Side-chain swaps in a minibinder against a DUF86 protein

The target was a DUF86 domain-containing protein from the Patescibacteria group.

Target sequence: MTAAKYTLATHLNHLRQFTKKQKEYQKKVSQKTFLTDEMAQDALLKSLERVLESVITISNMIIAEEDFKKPETKQNAFEILASEKVITKILSKKLEGVAGFRNILIHDYIDLNLKLAYRNAVKSMPVFDEFSKQIARHIKKS

Starting binder sequence: MDDLLELAKNGSDDGKVKALLYILKQVGKGIGVPSVTEETARKWYDKHIKGKSEESKKDFRAFLAFSISDYVDDEEAKEKALRLVEFL

Structure prediction before any mutation:
């Protein structure tokens, strides 16, 4: 196993650990508790951000290792991975959606925003699991 | 012909606010928030769309598409909402 493959596999294991911890936290924190408890809000969203940062780190490592270099276009890391067939286009779009919602935390209509944040955090877990699966496949093939 | 799609496509602030209102109402129904108002949609428009870079709007549109896909049960409403996102 090359040093680059070993490092990538280590980051993938960390992603799996973060995803598992997020799922465990979501089982302990109901939507009702999340809507009314600011500490629960901060903890769940911060934990989710750690998972997302891990996904982005892995994506950038693959782009650099494979020399996929961003052209002068404004493609994000997920679009680059999908265009290079490391991940599916469907998965790329779902990852963009998950990454996008972290910017909606400002609350002028708190019930809608908080319910979306909780529900989207829950719906993100299968997306991260699928990312882990497709990255593991990529490591095995390269 | 869908008048809301034409309003959003024409690019006026008001047309885009109405498109966003439709989207937020559909998503809100799916998650138990029945009271989404035009005032809420306008606040979100001003916050995330009006005067924002295409990169910033891309993030917001991706968030909306993710939410529509998961929470809008009616297939016709889902398809319409997803098309409206493209014009924001």
């Amino acid at each position: 196993m090359t040093a680059a493959k070993y490092t990538l596999a280590t980051h993938l294991n960390h992603l799996r650990q973060f995803t598992k911890k997020q799922k465990e936290y979501q089982k302990k924190v109901s939507q009702k508790t999340f809507l009314t408890d600011e500490m629960a809000q901060d903890a769940l969203l911060k934990s989710l951000e750690r998972v997302l940062e891990s996904v982005i780190t892995i994506s950038n490592m693959i782009i650099a290792e494979e020399d996929f270099k961003k052209p002068e276009t404004k493609q994000n890391a997920f679009e680059i991975l999908a265009s290079e067939k490391v991940i599916t286009k469907i998965l790329s779009k779902k990852l963009e959606g998950v990454a996008g919602f972290r910017n909606i935390l400002i609350h002028d209509y708190i019930d809608l925003n908080l319910k979306l944040a909780y529900r989207n955090a829950v719906k993100s877990m299968p997306v991260f699991d699928e990312f882990s699966k497709q990255i593991a496949r990529h490591i095995k093939k390269s | 012909m869908d008048d809301l799609l034409e309003l959003a496509k024409n690019g006026s602030d008001d047309g885009k606010v109405k498109a966003l209102l439709y989207i937020l109402k559909q998503v809100g129904k799916g998650i138990g928030v029945p009271s989404v108002t035009e005032e809420t949609a306008r606040k979100w428009y001003d916050k995330h769309i009006k005067g924002k870079s295409e990169e910033s709007k891309k993030d917001f549109r991706a968030f909306l598409a993710f939410s529509i896909s998961d929470y809008v049960d009616d297939e016709e409403a889902k398809e319409k909402a997803l098309r409206l996102v493209e014009f924001l």

All structures and binding effects here are a prediction model's best guesses, not measurements.

The first mutant, K47R, left predicted binding about the same. Neither lysine nor arginine at this site in the binder's helix 3 kept steady contact with the target, so the starting sequence remained the working design.

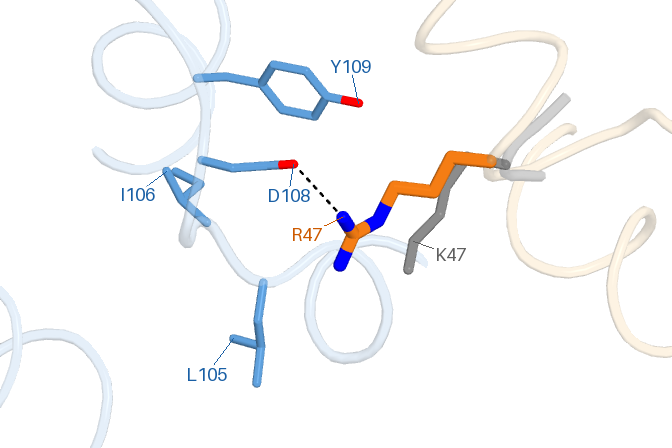
K47R near target L105, I106, D108 and Y109, with the old side chain gray, the new one orange and target residues blue. The close-ups each come from a single predicted structure, whose polar contacts are dashed; the text goes by what most predictions agree on, which may be fewer bonds.

G30Y/K58N/A62H was predicted to bind far more weakly. The binder's G30, in helix 2, had grazed target R119, while in helix 4 its K58 had formed a salt bridge with target E79 and its A62 had rested against target E96. The mutant could not be placed reliably on the target. Crowding by the new rings or loss of the charge pair might be responsible, but the swaps were not separated.

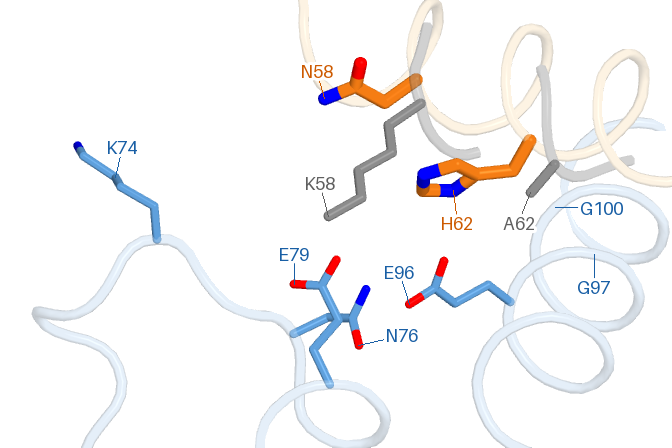
A62H and K58N, with target residues including E79, E96 and G97.

I31T/K47V also underperformed badly in silico, leaving no dependable binding arrangement. The binder's I31, in helix 2, had nestled against target K115, L116 and R119, whereas its K47 had no steady partner. Threonine may be too small and polar for a patch of leucine and long side-chain stems, though K47V could have contributed.

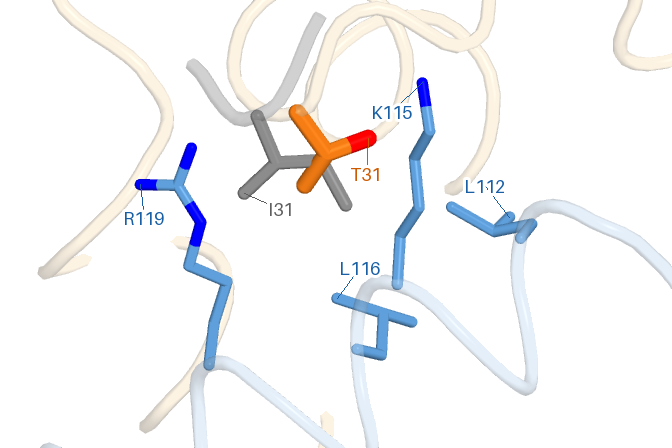
I31T beside target L112, K115, L116 and R119.

The predicted effect of K43A/E55S/A62M was negative. The binder's position 43, in helix 3, lost a faint touch on target D108, position 55 in helix 4 stayed out of contact, and M62 met target E96 as alanine had. Elsewhere the binder gained contacts with target D108 and N103, but its F63 and Y71 stopped packing against target G100 and N120, respectively. Helix 4 may have sat less snugly.

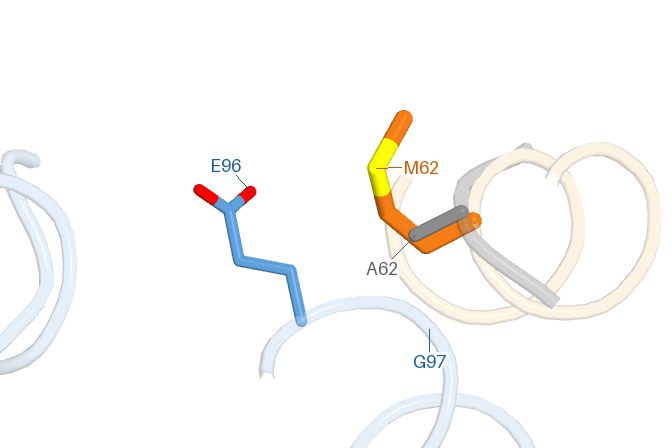
A62M next to target E96 and G97.

A62S alone made no appreciable difference to predicted affinity and was not kept. The serine only brushed target E96 and G97, while binder D59 picked up target N103. A second small side chain was apparently tolerated here.

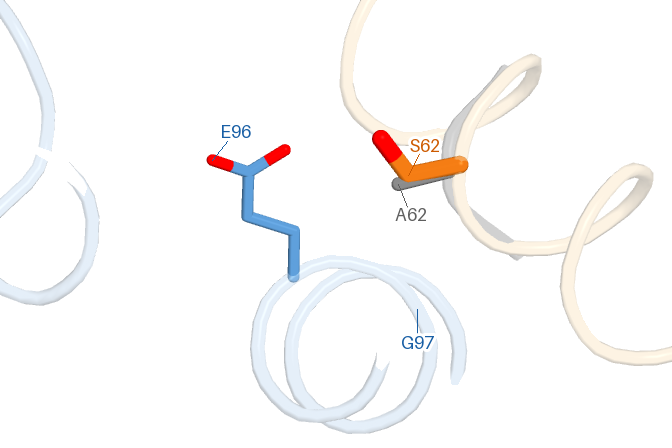
A62S next to target E96 and G97.

P34D/A62S/F63M was predicted to bind more tightly and became the working design. The binder's loop position 34 had no steady partner before or after, and its S62 lay against target E96. In helix 4, M63 covered target G100, F101 and I104 as phenylalanine had, and binder D59 gained target G100. Flexible methionine may fit this nonpolar surface better than a rigid ring. Since A62S alone was neutral, the gain probably needed F63M, P34D or both.

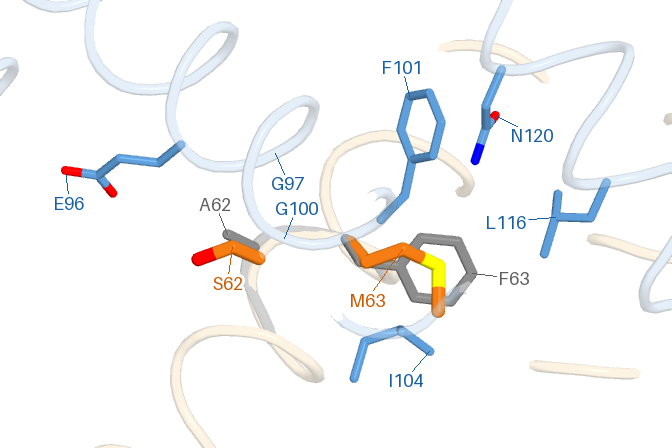
F63M and A62S, with target residues including E96, G100, F101 and I104.

On this new background, I31R was expected to reduce affinity sharply. Isoleucine's packing against target K115, L116 and R119 gave way to a complex that could not be modelled with confidence. Arginine would bring a positive charge close to two others. Together with the threonine mutant, this suggested that the site favors a nonpolar side chain.

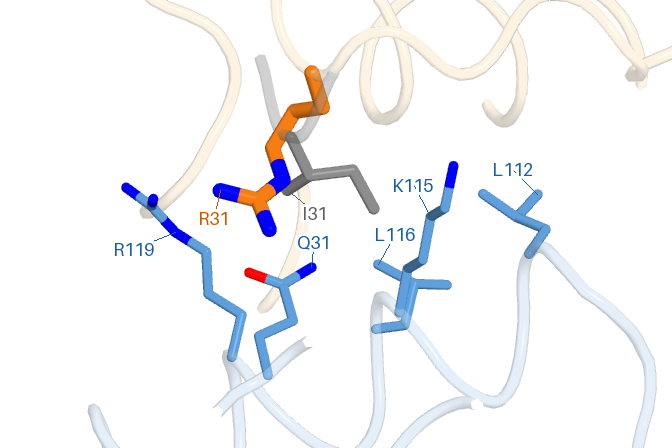
I31R, with target residues including K115, L116 and R119.

K47Y performed about as well in silico as the working design, which stayed unchanged. The binder traded a glancing contact with target D108 for tyrosine packing against H107 in the same target loop, with no evident benefit.

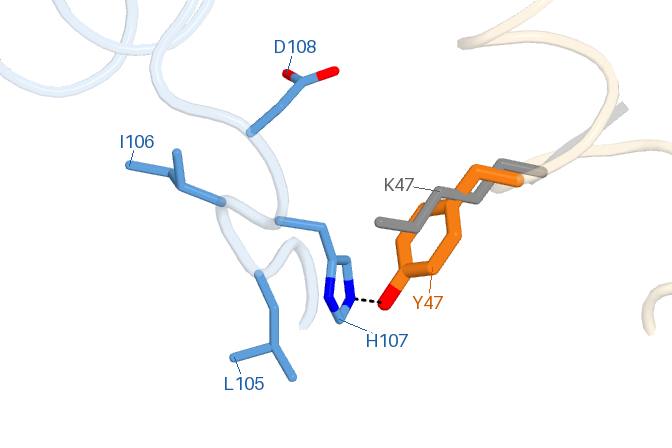
K47Y near target L105, I106, H107 and D108.

For L24Y/K43Y, the predicted effect was strongly negative. In binder helix 2, L24 had skimmed target L112, and Y24 merely skimmed both L112 and L116. Binder Y43 lost the lysine's slight contact with target D108. Meanwhile, binder I31, K58 and S62 lost their hold on target K115, E79 and E96, respectively. One or both bulky rings may have disturbed how the binder sat.

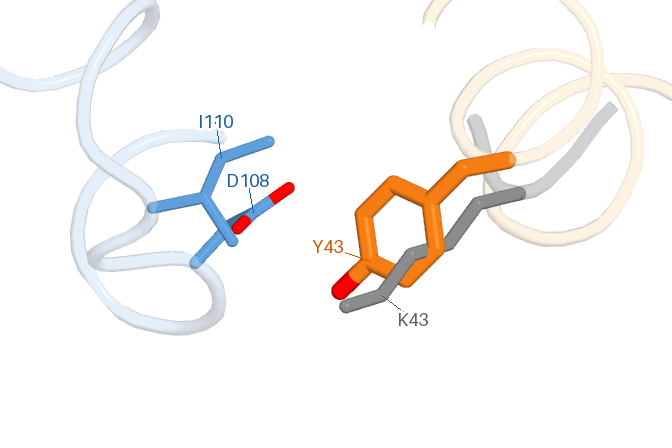
K43Y near target D108 and I110.

F60L outperformed the working design in silico and was carried forward. Leucine at this helix 4 position kept the contact with target I104. The gains appeared elsewhere: binder L24 and V36 settled against target L112, and binder F66 reached target V127. A smaller hydrophobic side chain plausibly let the surrounding surfaces close together.

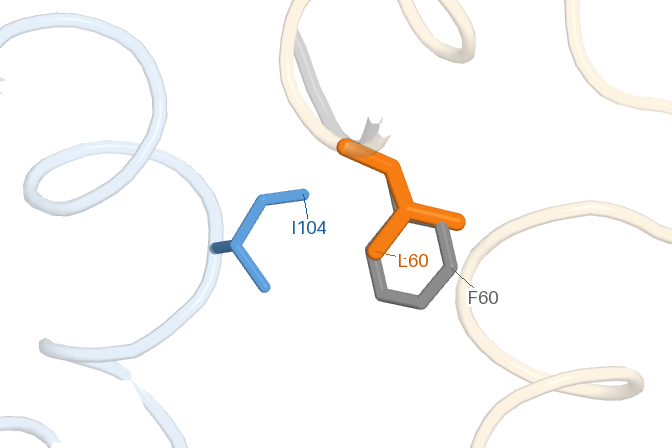
F60L beside target I104.

W44V/L60G/F66D was predicted to bind much more weakly, and its placement on the target became uncertain. The binder's W44, in helix 3, had covered target I104, L105 and L112, with binder L60 also meeting I104. Its F66, in helix 4, had lain among target K94, G97, V98, N120, K123 and V127. Stripping away so much hydrophobic surface probably undid the interface, and glycine may also have weakened the helix.

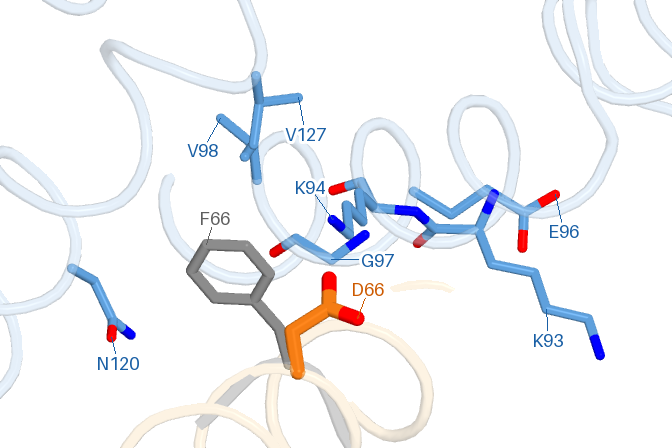
F66D laid onto the earlier design's pose, with target residues including G97, V98, N120 and V127.

W44H/S62R/Y71P was expected to reduce affinity. The binder shifted, and its H44 met target Y109 instead of the tryptophan's nonpolar patch. In helix 4, Y71 had packed against target L116, R119, N120 and K123, hydrogen bonding to N120 and to the backbone of R119 and N120. Proline kept none of this. Binder L24 and V36 also left target L112, and binder H48 left target I104. A salt bridge from binder R62 to target E96 and a backbone hydrogen bond between binder F66 and target K123 apparently could not compensate.

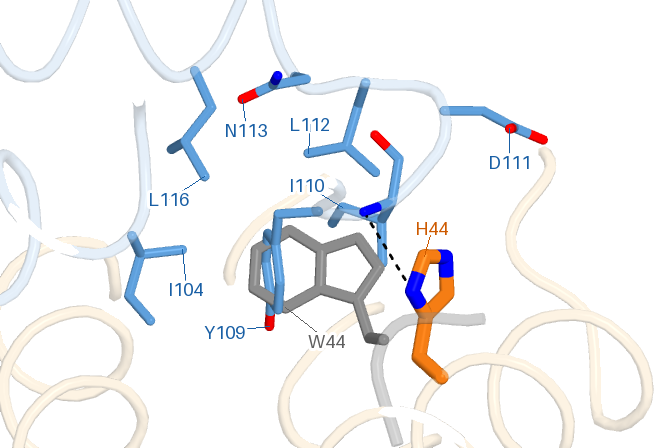
W44H, with target residues including I104, Y109 and L112.

I49V/D70N had a positive predicted effect, and both swaps joined the working design. The binder's position 49, in helix 3, had no steady target contact either way, and its N70, in helix 4, leaned on target K123 just as aspartate had. The contacts do not explain this gain.

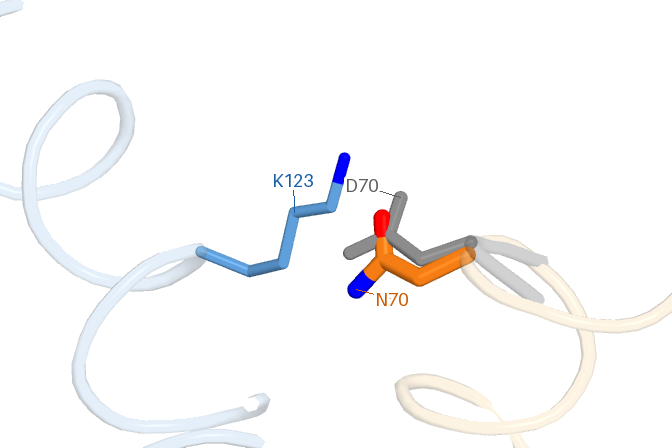
D70N beside target K123.

K58S/F66D/Y71F underperformed by a wide margin in silico. Binder K58, by now only grazing target K74, gave way to a serine with no steady partner. Binder D66 retained only target G97 from the ring's broad footprint, while F71 still packed in the tyrosine's site but made none of its hydrogen bonds. Binder D59 also lost target I104. Lost burial and lost hydrogen bonding were both plausible causes.

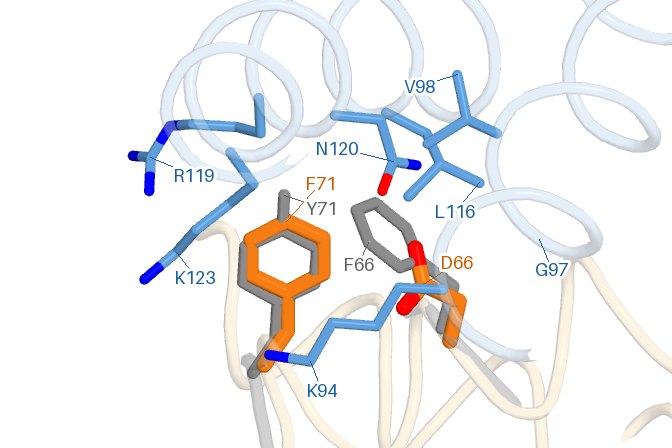
Y71F and F66D, with target residues including G97, V98, R119, N120 and K123.

F66P by itself was predicted to bind more weakly. Proline made no lasting contact where the ring had spanned the target surface from K94 and V98 across to K123 and V127, and binder W44 lost its packing and hydrogen bond with target N113. This supported a need for a large hydrophobic residue, although proline may also have distorted helix 4.

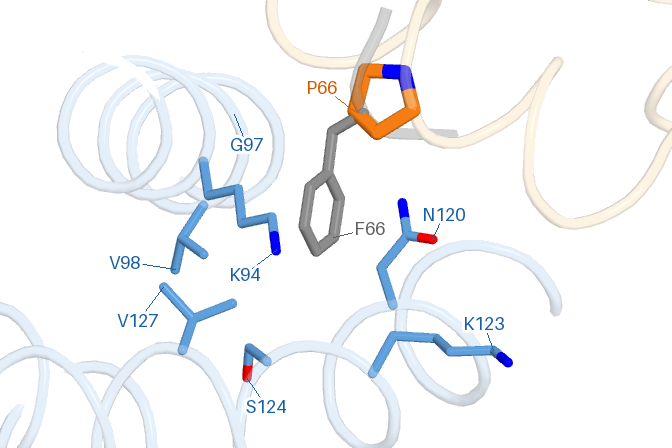
F66P, with target residues including K94, V98, K123 and V127.

V33E was expected to leave affinity essentially unchanged and was not adopted. Glutamate in this binder loop kept valine's contacts with target L112 and K115 and added a salt bridge to K115. The cost of drawing charged groups out of water may have cancelled the attraction.

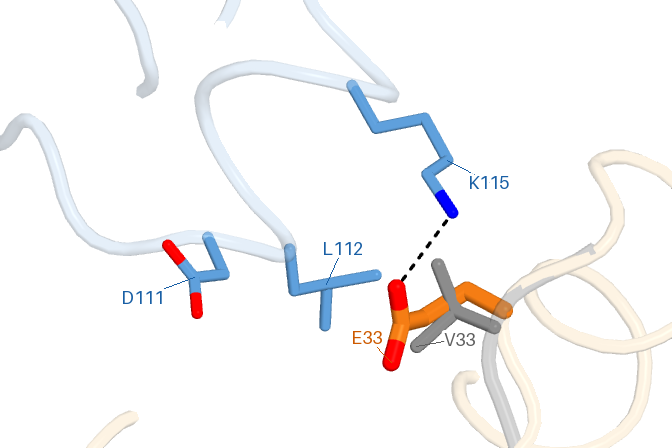
V33E near target D111, L112 and K115.

The best design was the last working design, carrying P34D/I49V/F60L/A62S/F63M/D70N. It was predicted to bind far more tightly than the start, with a confidently modelled interface.

Final binder sequence: MDDLLELAKNGSDDGKVKALLYILKQVGKGIGVDSVTEETARKWYDKHVKGKSEESKKDLRSMLAFSISNYVDDEEAKEKALRLVEFL

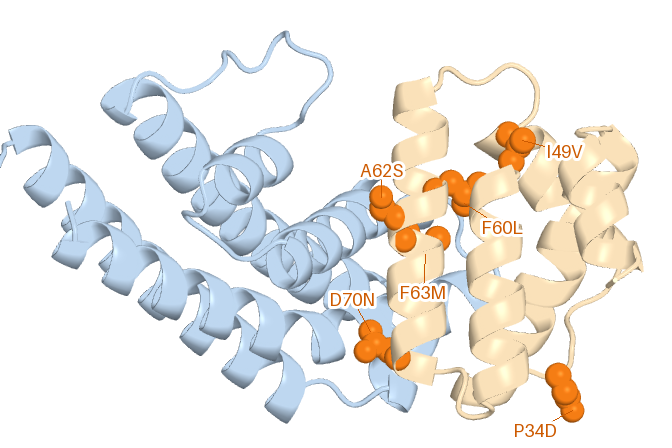
The whole final complex, with the target pale blue, the binder pale orange and side chains that differ from the start as orange spheres.

Overall, the predictions favor a binder that covers this target's helical face with well-fitted hydrophobic side chains. On the binder, that means isoleucine at 31 against target K115, L116 and R119, and phenylalanine at 66 among target G97, V98 and V127. Tryptophan at 44, over target I104, L105 and L112, and tyrosine at 71, hydrogen bonded to target R119 and N120, also appear to carry the interface, though they were changed only alongside other swaps. Near target I104, the predictions prefer leucine to phenylalanine at binder position 60, and possibly methionine at 63. Alanine or serine suits 62.

The predictions disfavor arginine at binder position 31 and proline at 66. Less certainly, they argue against threonine at 31, aspartate at 66, bulky residues at 62, and tyrosines at 24 and 43 together. Swaps at 47 and an added salt bridge at 33 brought no predicted gain, so the modelled priority is to preserve the central packing and the hydrogen bonds around target N120.